The binder covered a surface of TolA, a cell envelope integrity protein from Enterobacterales, where a long helix lay beside an exposed β-strand. Hydrophobic side chains filled the space between the two, and charged residues clustered near the start of the helix.

Target sequence: MMRVKTLYLLLVLSGTTFADELPVSAADAVPERQINNYVSAIMRAIQSQFYEASKYKGKECDLNLKIGRDGNVLDATVERGDKELCQRALNAVSYAKLPKPPSDEVWNRVKKVTLAFKP

Starting design, a 94-residue minibinder: DEEELEEPGDFPDEMYYELEDGKFRLYFVLRDVKLERKEDDDDDEERYDEMEQEMKIDVDEDELELLQREYEEMLARWEALRERLEEEAREREQ

Computed backbone of the complex, before any changes:
């Protein structure tokens, strides 16, 4: 059932950095890798602006976000969740400085996302 | 420098999917322990601010397979590098 890509494993064994094992730069990486990296960067940027998470332990908040091509948050709305937690989450989003999507392809995949906060 | 690894922060902590209403929903999970609000500097670390975030996107089956495969390949490289660094540290201790 699982098919291991033997060709990839041989390349990994060469011991090069992830940038050296993939196209010359991050801009040349396959879109799927860029999406994984960009999603992590967005989430970290927003989380870094979220304070007093322990105050809301056990609560949840889902936000719908629209992200512009330049990384600006064009819209942030509450889908559901604890009112106070969601206000804190909206504030965190408003203060976060998101990185610019690395390409149009990545942006088109992540320009509308739902982000859940679960302290 | 030449083997600068992908750090855990370069990709999400977990990835999973669900099938709902005929669509695949791919979830990226980030868990963080914020030490910036360690109101103290003591060693007991009793006040870690833990938070989990989930980001979800809608994908089709082909996109799901590619994203999961790339994520798994990144984890495999990180694990291999971590094991190498631990082995080097063990040898240096001798």
């Amino acid at each position: 059932m699982m098919r291991v890509k033997t060709l990839y494993l041989l390349l990994v064994l060469s011991g090069t950095t992830f940038a050296d094992e993939l196209p010359v730069s991050a801009a040349d990486a396959v879109p799927e890798r860029q999406i994984n990296n960009y999603v992590s960067a967005i989430m970290r940027a927003i989380q870094s602006q979220f304070y007093e998470a322990s105050k809301y332990k056990g609560k949840e908040c889902d936000l719908n976000l629209k992200i512009g091509r330049d990384g600006n948050v064009l819209d942030a709305t509450v889908e559901r969740g604890d009112k106070e937690l969601c206000q804190r989450a909206l504030n965190a989003v408003s203060y976060a400085k998101l990185p610019k999507p690395p390409s149009d392809e990545v942006w088109n995949r992540v320009k509308k996302v739902t982000l859940a906060f679960k302290p | 420098d030449e083997e600068e690894l992908e750090e855990p922060g370069d990709f999400p902590d977990e990835m999973y999917y669900e099938l709902e209403d005929g669509k695949f929903r791919l979830y990226f999970v980030l868990r963080d322990v914020k030490l910036e609000r360690k109101e103290d500097d003591d060693d007991d670390e009793e006040r870690y601010d833990e938070m989990e975030q989930e980001m979800k996107i809608d994908v089709d089956e082909d996109e799901l397979e590619l994203l999961q495969r790339e994520y798994e390949e990144m984890l495999a490289r990180w694990e291999a590098l971590r094991e190498r660094l631990e082995e080097e540290a063990r040898e240096r201790e001798q």

All structures and changes in binding described here were computed, not measured.

The binder's third strand paired with target Thr114, Ala116 and Lys118. Its second strand lay against the target helix from Val39 to Gln47, and its own helix met target Glu32, Arg33 and Asn36. Each step mutated the best design so far, called the parent, and was judged against it.

## Step 1: E2Y/E36R

E2Y/E36R left predicted binding essentially unchanged. Both positions lay in binder loops, and neither glutamate had a lasting contact with TolA. Tyr2 gained none, while Arg36 formed a hydrogen bond to target Ser54. A peripheral bond must compete with water, which may explain its lack of effect. The starting design remained the parent.

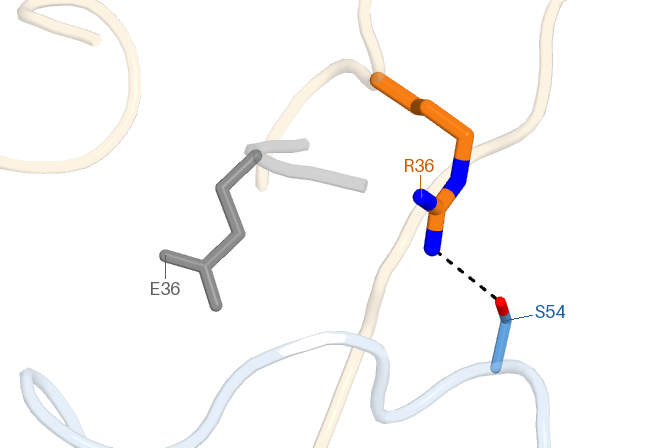
E36R beside target Ser54, with the old binder laid onto the new pose, the old side chain in gray, the new one in orange and the target in blue. The close-ups each come from a single predicted structure, whose polar contacts are dashed; the text goes by what most predictions agree on, which may be fewer bonds.

## Step 2: E73Q

With E73Q, the design ranked about level with the parent, and the mutation was dropped. It removed a negative charge from the binder helix, but neither glutamate nor glutamine engaged the target steadily, so in this parent there was apparently little to lose.

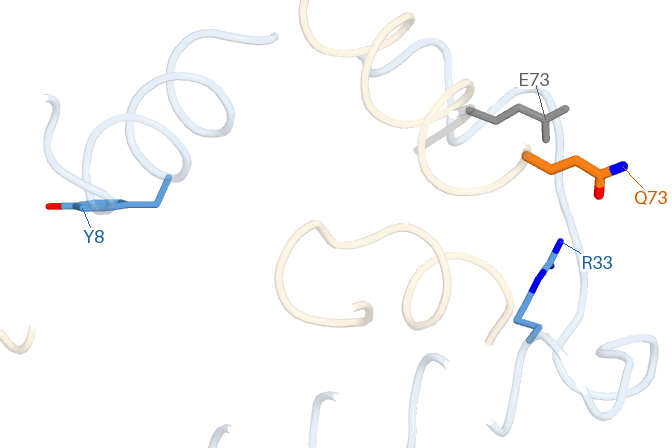
E73Q with target Tyr8 and Arg33.

## Step 3: E63D

E63D made no appreciable difference to predicted binding and was not kept. Glu63, in the binder helix, had rested against target Arg109 and formed a salt bridge with it. The shorter aspartate kept the bridge, lost the packing and sat near the like charge of target Glu32. Preserving the charge pair may have been enough.

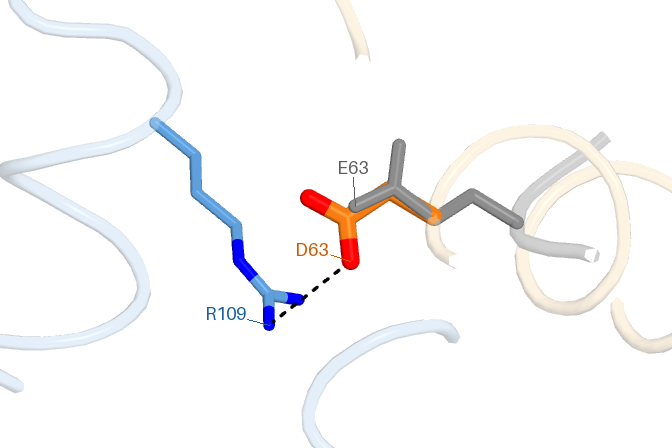
E63D with target Arg109.

## Step 4: M51L

M51L improved the modelled interface and gave a new parent. On the third strand, Met51 had lain against target Gln47, Phe50, Phe117 and Pro119, with its backbone hydrogen-bonded to Gln47. Leucine let go of Gln47 but stayed on the phenylalanines and proline. As the pose shifted, binder Leu30 and Gln53 formed hydrogen bonds to target Gln47, although binder Glu70 lost its salt bridge to target Arg33.

Leucine is branched and less flexible than methionine, and it may have fitted this hydrophobic patch at a lower cost in freedom of movement. The rearranged hydrogen bonds could also have contributed.

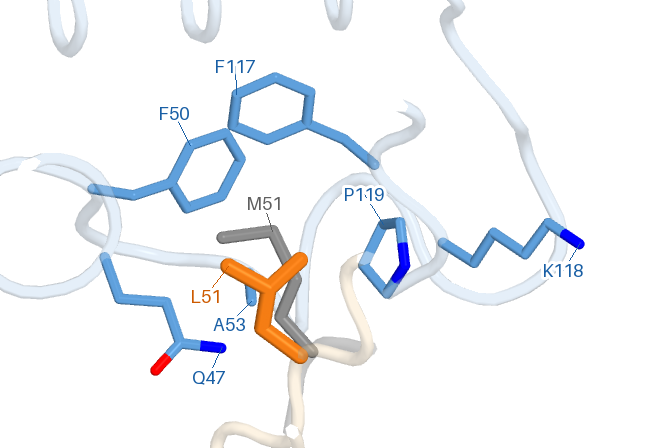
M51L among target Gln47, Phe50, Phe117 and Pro119.

## Step 5: L26M

Predicted binding was reduced by L26M, which was discarded. Neither side chain at this second-strand position held a contact with TolA, so direct contacts did not explain the result. The effect may have come through the altered pose, in which the backbones of binder Asp10 and Leu30 lost their hydrogen bonds to target Asn37 and Gln47, despite new packing elsewhere.

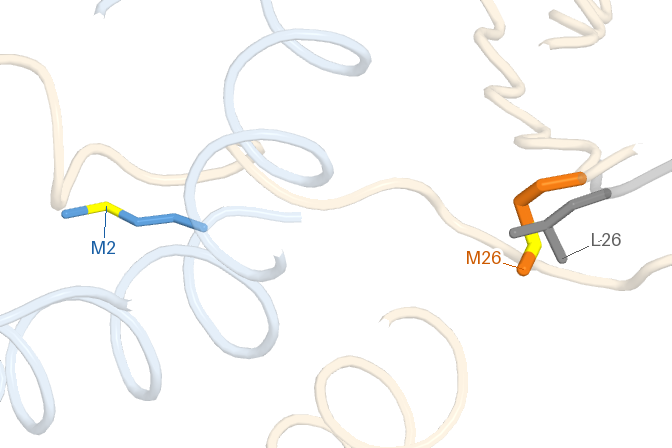
L26M with target Met2.

## Step 6: D13V/E50R

D13V/E50R ranked lower, and the parent stood. On the first strand, Val13 gained contacts that aspartate had lacked, touching target Ser40 and bonding through its backbone to Asn36. Binder position 50, on the third strand, only grazed target Ala53 and Pro119 before and after. Meanwhile, binder Asp10, Pro12 and Leu30 lost contacts with target Asn37, Asn36 and Gln47, respectively. These losses may have outweighed the gains, but neither mutation could be blamed individually.

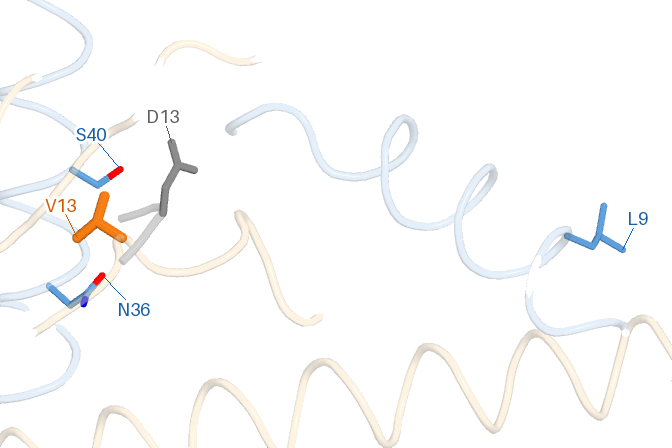
D13V with target Leu9, Asn36 and Ser40.

## Step 7: R77E

R77E was expected to enhance affinity and was carried forward alongside M51L. Arg77, in the binder helix, had placed a positive charge close to target Arg33. Glutamate formed a salt bridge with that arginine instead, and binder Glu70 recovered its own bridge to it. The likeliest explanation was electrostatic: a single mutation both removed a repulsion and added an attraction.

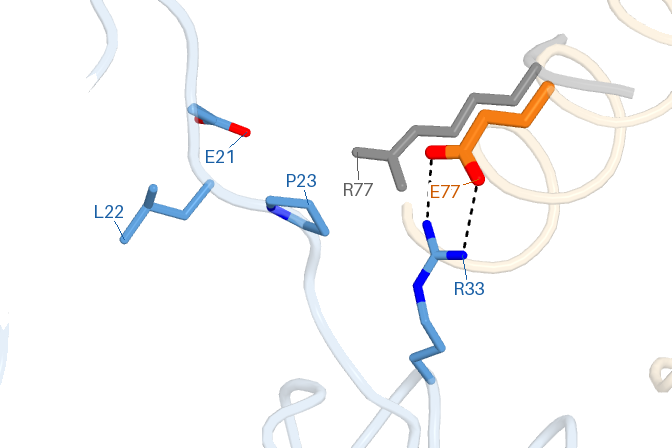
R77E with target Glu21, Leu22, Pro23 and Arg33.

## Step 8: M15F

The modelled interface deteriorated with M15F, so methionine stayed. Both side chains at this first-strand position merely brushed target Asn36. The pose moved and even gained contacts, including a salt bridge between binder Glu73 and target Arg33. The contacts therefore did not account for the decline.

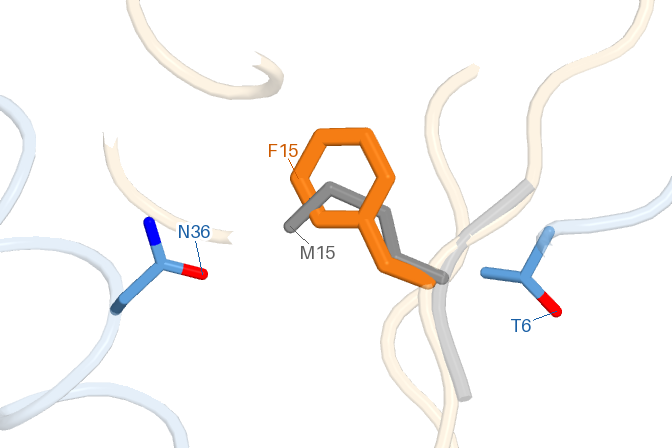
M15F with target Thr6 and Asn36, the old binder superimposed on the new pose.

## Step 9: M55L

M55L ranked about the same as the parent and was not adopted. From the third strand, Met55 reached between the target's helix and strand to meet Val39, Ile42, Met43, Val113 and Leu115. Leucine touched the same residues, suggesting that either medium-sized hydrophobic side chain could fill this site.

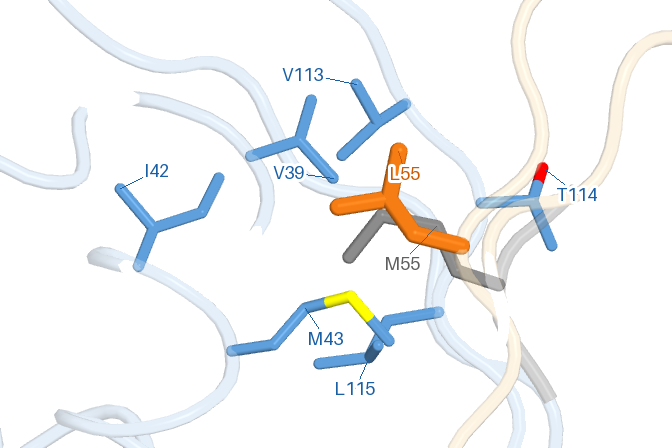
M55L among target Val39, Ile42, Met43, Val113 and Leu115.

## Step 10: L67K

L67K sharply reduced predicted binding and was rejected. Leu67 had seated the binder helix against target Glu32 and Ile35. Lysine gave up that packing and brought a positive charge near target Arg109. The disturbance spread, with binder Asp10, Pro12 and Leu30 losing contacts along the target helix. Lost nonpolar packing and charge repulsion probably acted together.

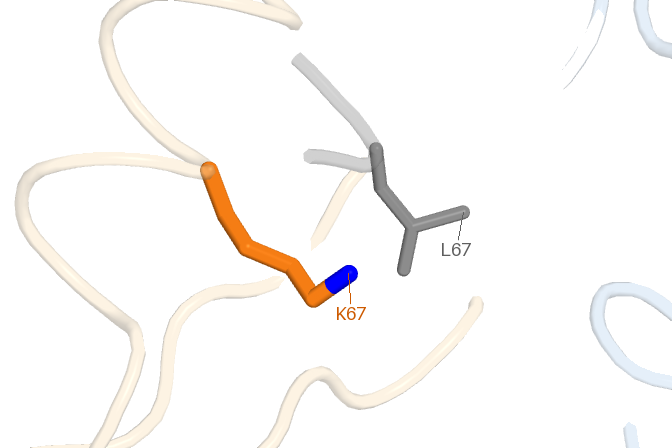
L67K with the old binder laid onto the new pose and no target residue near enough to draw.

## Step 11: E70D

With E70D, the design ranked far lower, and the parent was retained. Glu70, in the binder helix, had lain across target Val30, Glu32 and Arg33. Aspartate kept the salt bridge to Arg33 and added a hydrogen bond to target Asn36, but no longer reached Val30. Binder Asp10, Pro12 and Leu30 again lost contacts. The shorter side chain may have held its charge partner only by drawing the binder into a poorer position.

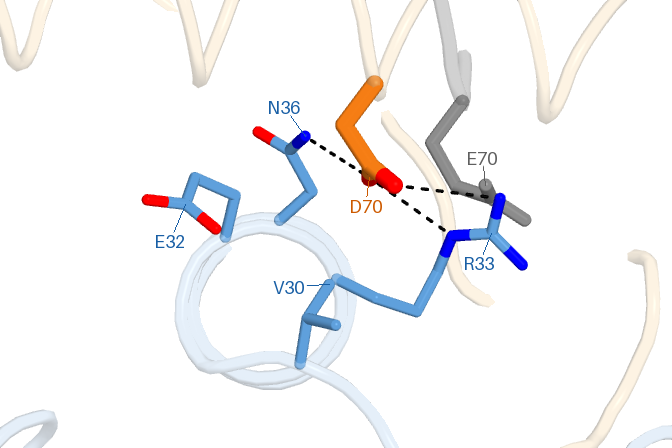
E70D with target Val30, Glu32, Arg33 and Asn36.

## Step 12: L30S/L67I

Predicted binding was improved by L30S/L67I, and both mutations entered the parent. On the second strand, Leu30 had touched target Met43, Arg44 and Gln47. Serine kept the Met43 contact and the backbone bond to Gln47, and its hydroxyl also bonded to that glutamine. In the binder helix, Ile67 preserved the packing against target Glu32 and Ile35 and added a backbone hydrogen bond to Asn36.

Elsewhere, binder Glu73 formed a salt bridge with target Arg33, and binder Asp32 and Gln53 settled against target Gln47 and Met43. Added polar bonds with continued hydrophobic packing could explain the gain, but the share of each mutation was unknown.

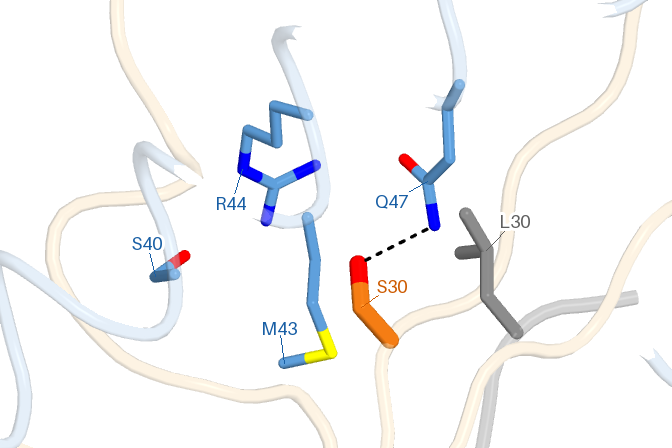
L30S with target Ser40, Met43, Arg44 and Gln47.

## Step 13: D49E

D49E left the modelled interface about as good as before and was not kept. Asp49, on the third strand, had hydrogen-bonded to the backbone of target Glu52 and to both backbone and side chain of Ser54. Glutamate bonded to the backbones of target Ala53 and Ser54. This stretch of TolA seemed to accommodate either length of acid.

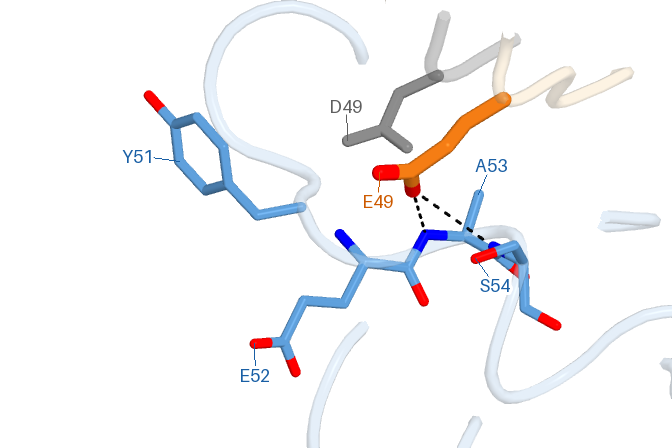
D49E with target Tyr51, Glu52, Ala53 and Ser54.

## Step 14: E54I

E54I was expected to leave affinity much the same, and the parent stayed. Isoleucine lost the salt bridge to target Lys118 but still lay against that lysine, and the third strand's backbone pairing with target Ala116 survived. Binder Ile57 also came to touch target Val113. Strand pairing and packing appeared to matter more here than charge.

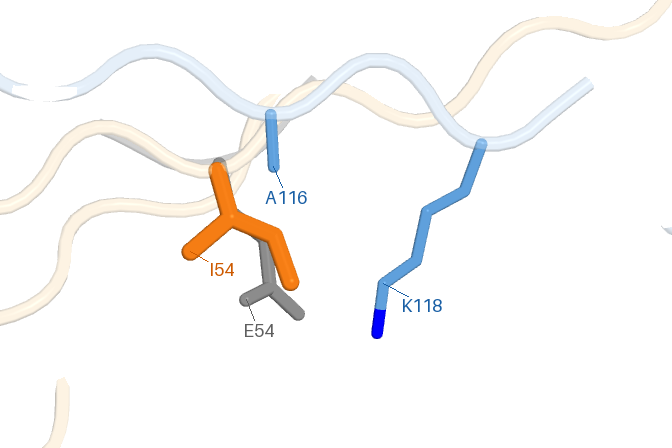
E54I with target Ala116 and Lys118.

## Step 15: L66R

L66R ranked far below the parent and was discarded. Leu66, in the binder helix, had rested on target Glu32. Although arginine can pair with glutamate, this variant could not be placed reliably on TolA, leaving no new contacts to interpret. A long, charged side chain may have disrupted the seating of the helix.

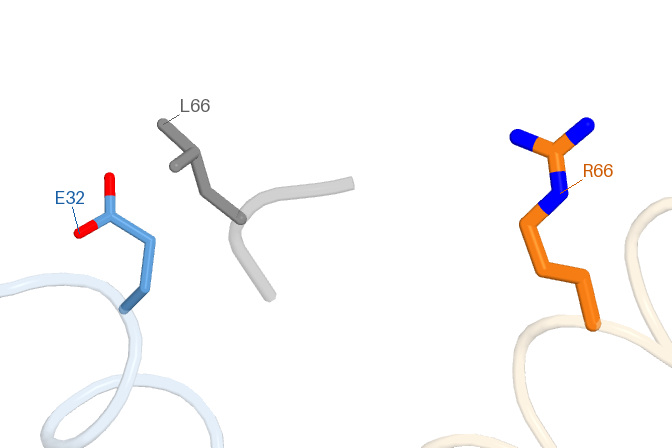
L66R with target Glu32, the variant laid onto the parent's pose.

## Step 16: K34R

Predicted binding was about unchanged with K34R, so lysine remained. From the second strand, Lys34 had hydrogen-bonded to the backbones of target Gln47 and Phe50 and leaned on Tyr51. Arginine kept only the bond to Phe50. A new bond from binder Asp49 to the backbone of target Ala53 may have offset the loss.

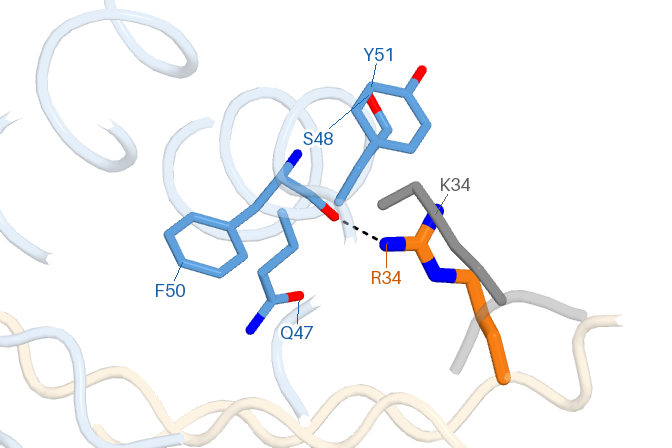
K34R with target Gln47, Ser48, Phe50 and Tyr51.

## Step 17: F11V

F11V ranked roughly level with the parent and was set aside. Phe11, in a binder loop, had only skimmed target Asn36, Ser40 and Arg44. The valine backbone and binder Asp10 both bonded to Ser40, while binder Pro12 and Gln53 lost packing against target Asn36 and Met43. The aromatic ring seemed dispensable.

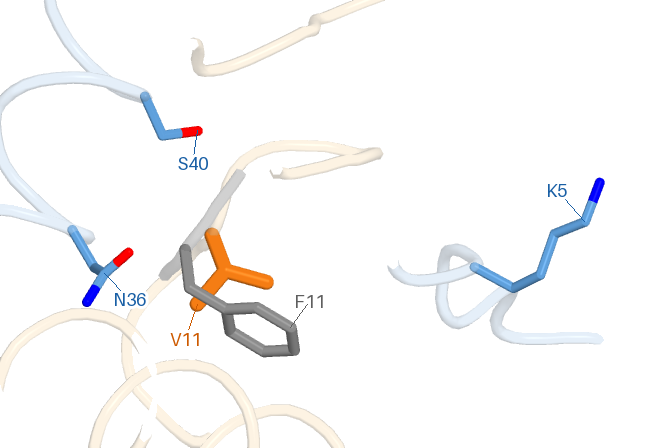
F11V with target Lys5, Asn36 and Ser40.

## Step 18: E52M/Q53L

E52M/Q53L had little effect on predicted binding, and neither third-strand mutation was kept. Met52 preserved the backbone pairing with target Lys118 and added side-chain packing there. Leu53 retained glutamine's packing against target Met43, Gln47, Leu115 and Phe117 and also reached Ile46, but lost the hydrogen bond to Gln47. Extra nonpolar contact may have roughly balanced that loss.

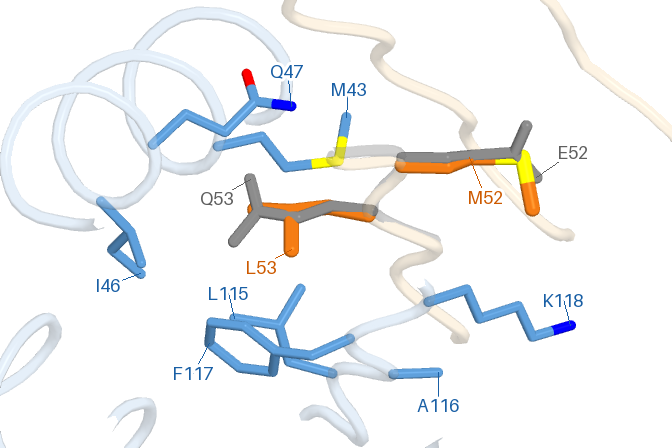
E52M/Q53L with target Met43, Ile46, Gln47, Leu115, Phe117 and Lys118.

## Step 19: D1S/E54I

D1S/E54I ranked about the same as the parent and did not replace it. The binder's first residue had no stable contact as either aspartate or serine. Ile54 again kept the backbone pairing with target Ala116 and the packing against Lys118 without the salt bridge, consistent with its behavior alone.

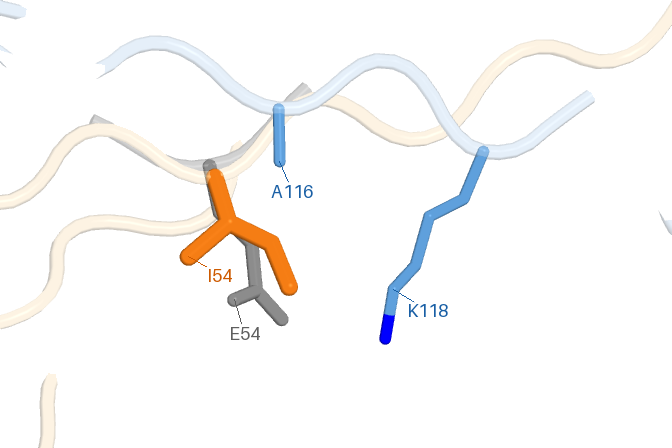
E54I beside target Ala116 and Lys118.

## What the predictions favored

The best design carried L30S/M51L/L67I/R77E. It ranked far higher than the start, and its interface was predicted with confidence.

Final sequence: DEEELEEPGDFPDEMYYELEDGKFRLYFVSRDVKLERKEDDDDDEERYDELEQEMKIDVDEDELELIQREYEEMLAEWEALRERLEEEAREREQ

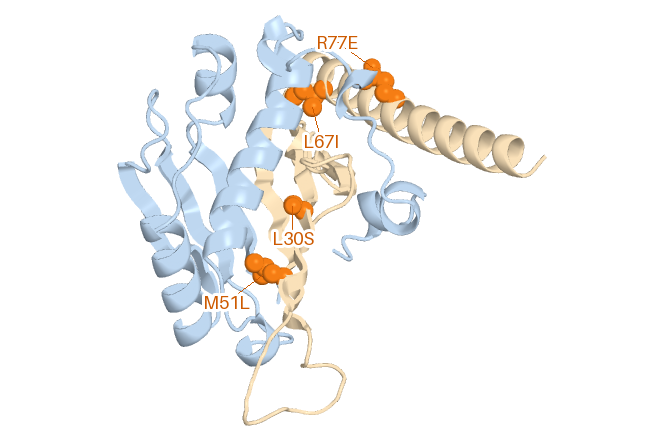
The whole final complex, with TolA in pale blue, the binder in pale orange and the side chains that differ from the start as orange spheres.

The predictions favored a binder strand that paired with TolA through the backbone of positions 52, 54 and 56, with side-chain charge at 52 and 54 proving optional. Binder positions 51, 53 and 55 covered the target's hydrophobic surface. Leucine was preferred to methionine at 51, either served at 55, and glutamine or leucine suited 53. Nearby, binder positions 34 and 49 bonded to target backbone, accepting lysine or arginine and aspartate or glutamate, respectively. Binder Ser30, bonded to target Gln47, was favored in combination with Ile67.

On the binder helix, the predictions favored aliphatic side chains at 66 and 67 against target Glu32 and Ile35, and acids facing the target's arginines: either acid at 63 for Arg109, and glutamates at 70 and 77 for Arg33. They argued against positive charge at binder positions 66, 67 and 77, a shortened acid at 70, phenylalanine at 15 and methionine at 26. Shifts that broke the backbone bonds of binder residues 10 and 30 to the target helix also repeatedly accompanied reduced predicted binding.